Shaping a minibinder for the esterase Ta0293

This site on Ta0293, a putative esterase from Thermoplasma acidophilum, posed a problem of mixed chemistry. Greasy methionines and isoleucines lay beside charged side chains and polar backbone, and covering such a surface means displacing water without stranding polar groups. Every verdict on binding below came from computed structures and interfaces, with nothing measured.

The target sequence: MFDGEDLKKIFAMDGFLRNIEFEVSYISEGSIEIKVPLKENLMRVGDIMNGGAIMAISDAIGGLTVMTYGSVINQVTVNFNTEFIRPIGTGPVIFRSSMVRIGKNIAYVDVAAIDGNGQLCSKSMGTYYIYR

The starting 73-residue binder: GDSDDEIFAKAMALAETEEEKQAVREMREVKKLAENGVSEEEVQKRLQELLKKYSGNLFLKYVFNFLIAKMNQ

Backbone model:
Amino acid sequence: MFDGEDLKKIFAMDGFLRNIEFEVSYISEGSIEIKVPLKENLMRVGDIMNGGAIMAISDAIGGLTVMTYGSVINQVTVNFNTEFIRPIGTGPVIFRSSMVRIGKNIAYVDVAAIDGNGQLCSKSMGTYYIYR
Amino acid sequence: GDSDDEIFAKAMALAETEEEKQAVREMREVKKLAENGVSEEEVQKRLQELLKKYSGNLFLKYVFNFLIAKMNQ
Repeated sequence: MFDGEDLKKIFAMDGFLRNIEFEVSYISEGSIEIKVPLKENLMRVGDIMNGGAIMAISDAIGGLTVMTYGSVINQVTVNFNTEFIRPIGTGPVIFRSSMVRIGKNIAYVDVAAIDGNGQLCSKSMGTYYIYR
Repeated sequence: GDSDDEIFAKAMALAETEEEKQAVREMREVKKLAENGVSEEEVQKRLQELLKKYSGNLFLKYVFNFLIAKMNQ
């Protein structure tokens, strides 16, 4: 069982991610969920969440999901894609990852962003190379 | 970007338990060996030993990622 404080420390070390307020819902093998209040620093013109912020948070969660496997020593992002399905105007925003497939050298992780009304607003797929 | 000393300082400041603090110190020791010309093979061996020892802590694994990335520059 992983400690939610580990995620707080990880974000605190990053020059961009340290500015993001969030609550950890859970960290488990193959899945991480956080809740992100929609603060001013995450918004773009038009009162919706910045797409770059959505991608940055999603990729961070995706890569760390691979790291929840004890046999994984390290990972690097090979490819990351986001579909922006619906604008996010209402928080808190839930970012939830799910391991789609973890092989010997490659992992595929899905990350969903869900708005405060429970609607799916973005869906990301990350591909990660695994160092064991 | 941050210097290696800045990364270790950030990690030490965020470490909460003595085990975490000791892990950060051990990581610093391995970095010192690399800086002092110890072979890449020996450094890799020591890194693998530390990663195995602390693999159950996500924060420490993340700090190792920084060290590995900077060493491969």

In the first parent, helix 4 made most of the contacts. Its L58, F59, Y62 and V63 together covered target D6, K9, I10, M13 and M67, while its K61 hydrogen-bonded to the target backbone. Residues below belong to the binder unless marked as the target's.

After N57Y, the binder was predicted to bind about as before. This loop position only grazed target D6 with either side chain, so the ring apparently had little to rest on. New contacts elsewhere, including A11 and F59 against target M13, brought no clear benefit, and the parent stayed.

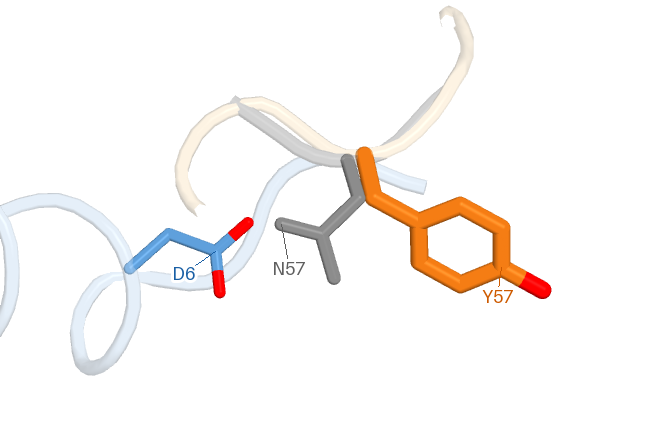
N57Y beside target D6, with the old side chain gray, the new one orange and target residues blue. Here and below, any dashes link polar atoms that lie close in one sampled model; the text follows the consensus of the predictions, so the two can differ.

When I7V/F59W/K61V was applied, predicted binding fell sharply. The mutant could not be placed reliably, leaving only the old contacts as clues. I7 in helix 1 had brushed target M13, F59 had lain against target D6 and K9, and K61 had bonded to the backbone of target M67, Y69 and V72. A valine side chain cannot donate those hydrogen bonds, though the bulkier tryptophan could also have been responsible.

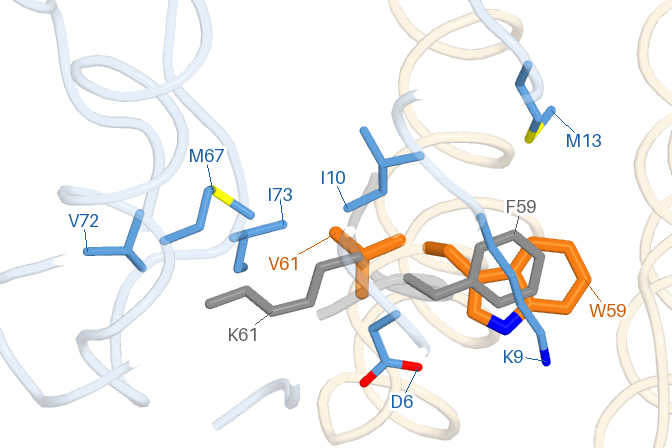
K61V and F59W with target D6, K9, I10, M13, M67, V72 and I73.

The modelled grip of the Y62F/V63I mutant loosened. Y62 had covered target I10 and M13, whereas F62 kept only the isoleucine contact. I63 still met target M13, as valine had. Packing around that methionine may have suffered, but this pair alone could not show which change mattered.

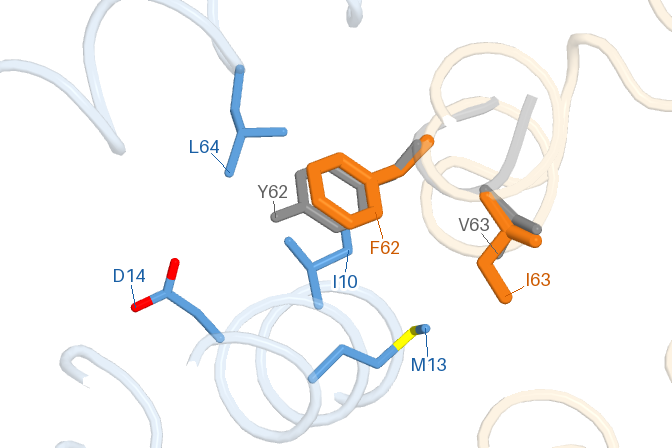
Y62F/V63I with target I10, M13, D14 and L64.

After V63I alone, the binder was expected to bind more loosely. Despite its extra carbon, isoleucine only skimmed target M13. Y62 lost that methionine, L14 lost target K9 and N65 lost target N74, although other contacts formed. The larger branched side chain probably shifted how the helix sat, and V63 stayed.

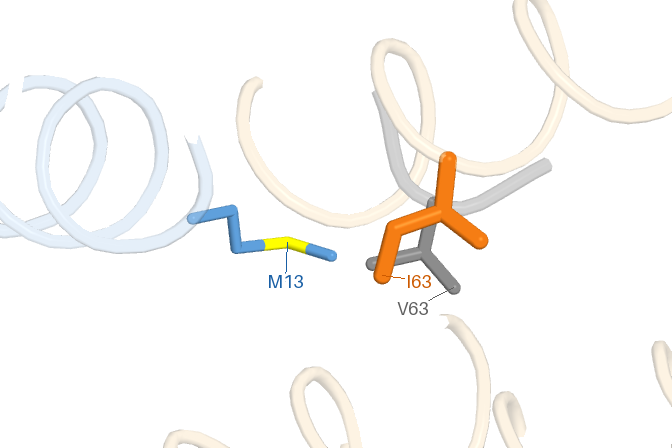
V63I beside target M13.

With N65S applied, predicted binding went up. Asparagine in helix 4 had simply rested against target N74, while serine kept that contact and added a hydrogen bond through its own backbone. A smaller side chain plausibly let the main chain approach more closely. This mutant became the parent.

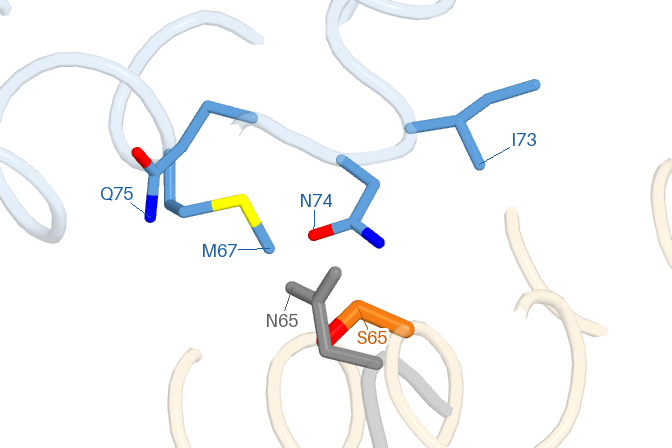
N65S with target M67, I73, N74 and Q75.

The computed grip of the E16K/K45R mutant weakened. Loop residue E16 had formed a salt bridge with target K9 while sitting near the like charge of target E5. K16 bridged to target E5 instead, but now laid a positive side chain against target K9. That trade seemed the likelier cause, since position 45 in helix 3 made no lasting contact either way. Neither change was kept.

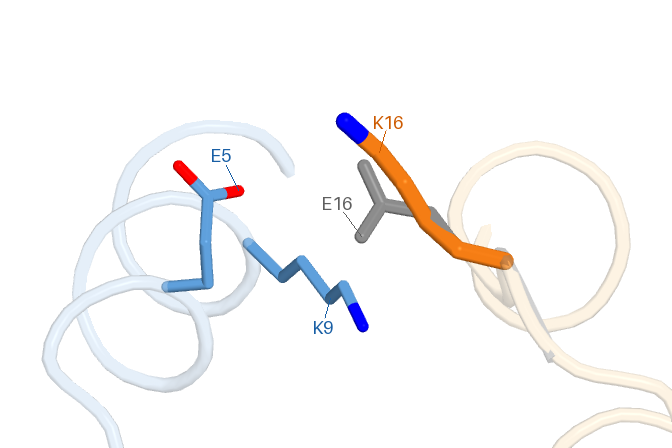
E16K with target E5 and K9.

After K45R/S65G, modelled binding was about level with the parent's, and the parent stayed. R45 again found no steady partner. Glycine gave up serine's packing against target N74 but preserved the backbone hydrogen bond, which evidently needed no side chain. New contacts between K10 in helix 1 and target M13 may have offset the loss.

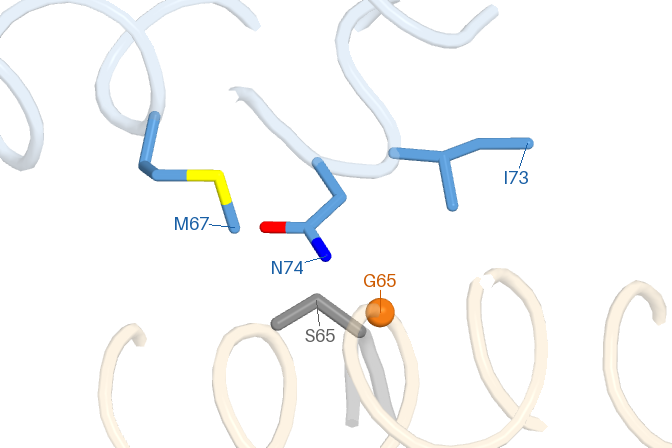
S65G with target M67, I73 and N74.

When F66Q/A69Q was applied, expected binding rose, and both helix 4 changes were carried forward. F66 had lacked a steady contact and A69 had grazed target N74. Both glutamines now brushed that asparagine, Q69 just reached target Y131, and K10 gained a hydrogen bond to the backbone of target M13. Amides may suit this polar edge, though such light contacts explained little.

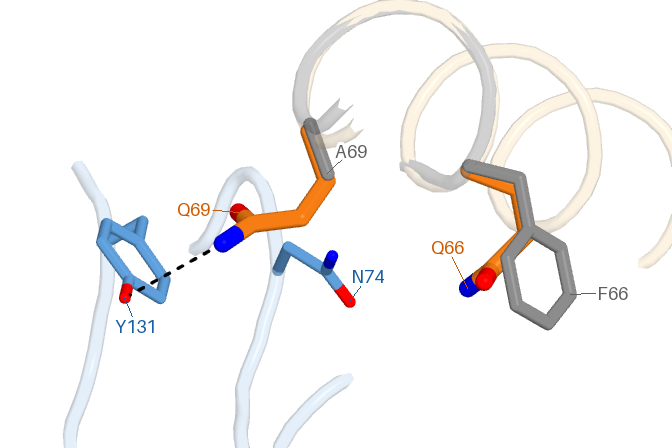
F66Q/A69Q with target N74 and Y131.

The predicted grip of the Q66F mutant loosened. This reversal isolated position 66 and favored keeping glutamine, at least alongside Q69. Either side chain only grazed target N74, so the effect was probably indirect. K10 lost its bond to target M13, and L51 in helix 3 came off target I73, but gains elsewhere left the explanation uncertain.

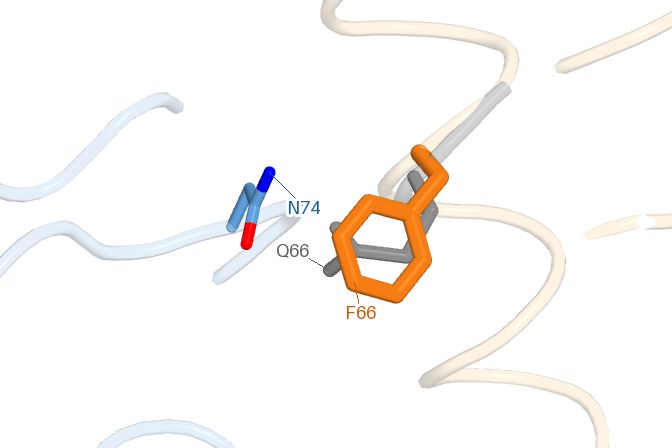
Q66F beside target N74.

After L58N/S65I, the binder was predicted to bind far more loosely, with no dependable placement. L58 had nestled among target F2, D6, I10 and M67, a largely greasy pocket ill suited to an amide. S65 had hydrogen-bonded with target I73 and N74, where isoleucine might have crowded the approach. Either change could have done the damage, and both were dropped.

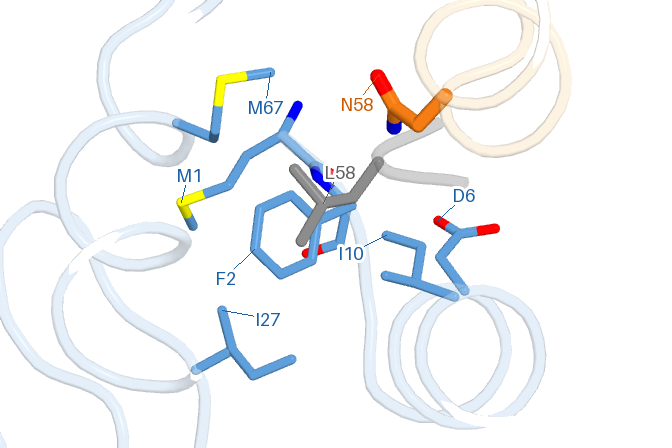
L58N with target M1, F2, D6, I10, I27 and M67.

With E16T/Y62F applied, computed binding went up, giving a new parent. T16 replaced the salt bridge to target K9 with a hydrogen bond and removed the like charge near target E5. A neutral residue may suit those opposite charges better than glutamate or lysine, each of which repels one. F62 retained tyrosine's contacts with target I10 and M13, this time with valine next door, and F59 reached target I10. Neither change could be credited separately.

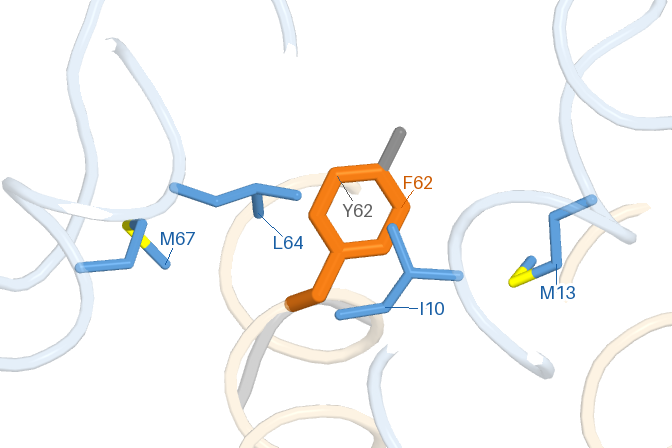
Y62F with target I10, M13, L64 and M67.

The modelled grip of the L51I/S65N/Q69A mutant slackened, and the parent stayed. Position 51 met target I73 as before. N65 touched target M67 and hydrogen-bonded to target N74, but gave up serine's bond to the backbone of target I73, while A69 lost glutamine's packing against target Y131. The result fitted the earlier preference for serine over asparagine, without isolating it.

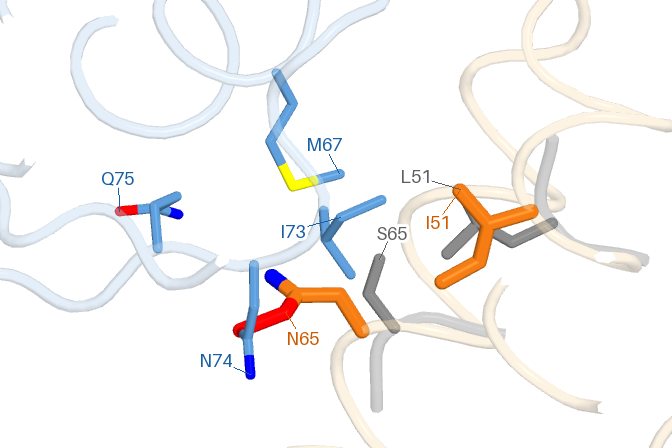
S65N and L51I with target M67, I73, N74 and Q75.

After L14W/F59E/F62W, the binder was expected to bind much more weakly, and no trustworthy arrangement emerged. L14 in helix 1 had covered target K9, A12 and M13, and F62 had covered target I10 and M13, so tryptophans may have overfilled both places. F59E also replaced a ring lying against target D6, K9 and I10 with an acid that could repel the aspartate. The causes could not be separated, and all three changes were dropped.

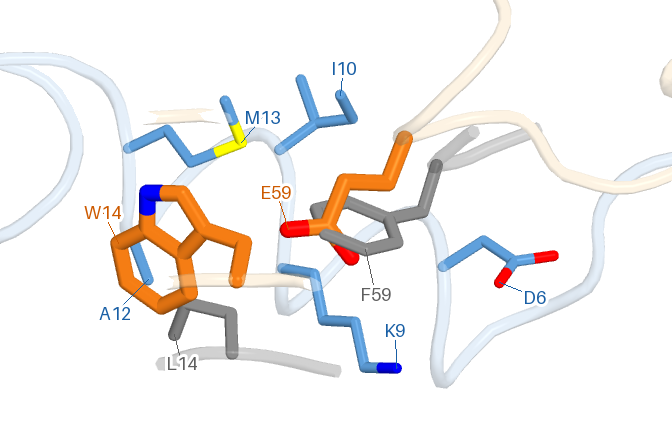
F59E and L14W with target D6, K9, I10, A12 and M13.

When S55G/S65A/Q69E was applied, predicted binding rose, and the changes were kept. Loop position 55 lost a faint contact with target F2. A65 still lay against target N74 but lacked serine's bond to the backbone of target I73, and E69 left target Y131 and merely brushed target N74. K10 regained its bond to target M13. With contacts mostly lost, the gain had no clear explanation, though alanine's preference for helices may have helped.

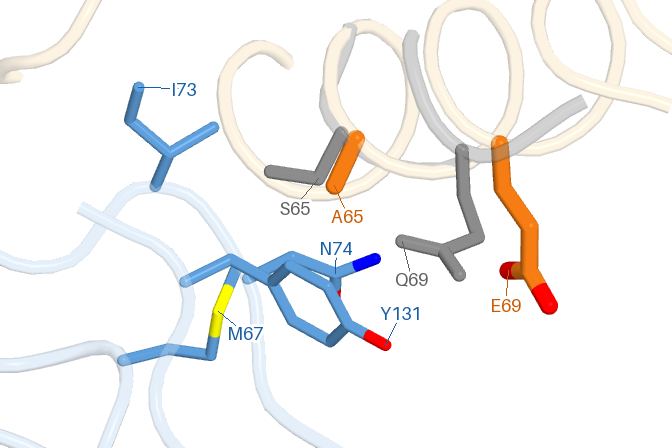
S65A and Q69E with target M67, I73, N74 and Y131.

That mutant was the best overall. It carried E16T/S55G/Y62F/N65A/F66Q/A69E relative to the start and was predicted to bind far better, with a confidently modelled interface.

The final sequence: GDSDDEIFAKAMALATTEEEKQAVREMREVKKLAENGVSEEEVQKRLQELLKKYGGNLFLKFVFAQLIEKMNQ

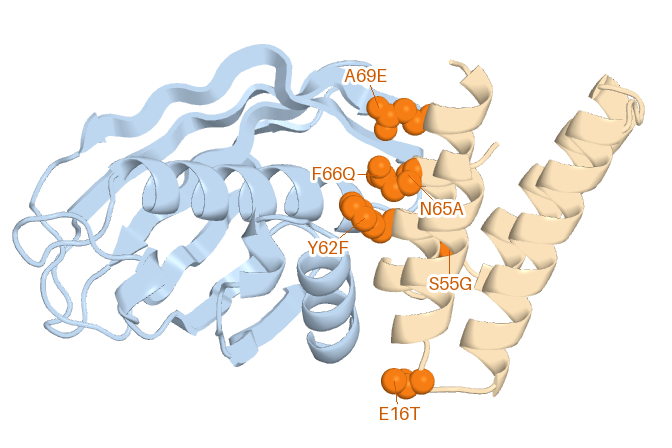
The final complex, with the target pale blue, the binder pale orange and side chains that differ from the start as orange spheres.

Taken together, the predictions favored a closely fitted hydrophobic face of L14, L58, F59, F62 and V63 over the patch around target I10, M13 and M67, with L51 and F64 against target I73. Around it, the best design kept K61 bonded to the backbone of target M67, Y69 and V72, K10 bonded to the backbone of target M13, and both E20 and a neutral, polar T16 engaging target K9. Near target N74, they favored a small residue at 65 and glutamine over phenylalanine at 66.

The predictions argued most directly against isoleucine at 63 and asparagine at 65. On the weaker evidence of combined changes, they also discouraged lysine at 16, tryptophan at 14, 59 or 62, a polar or acidic residue at 58 or 59, and giving up the lysine at 61.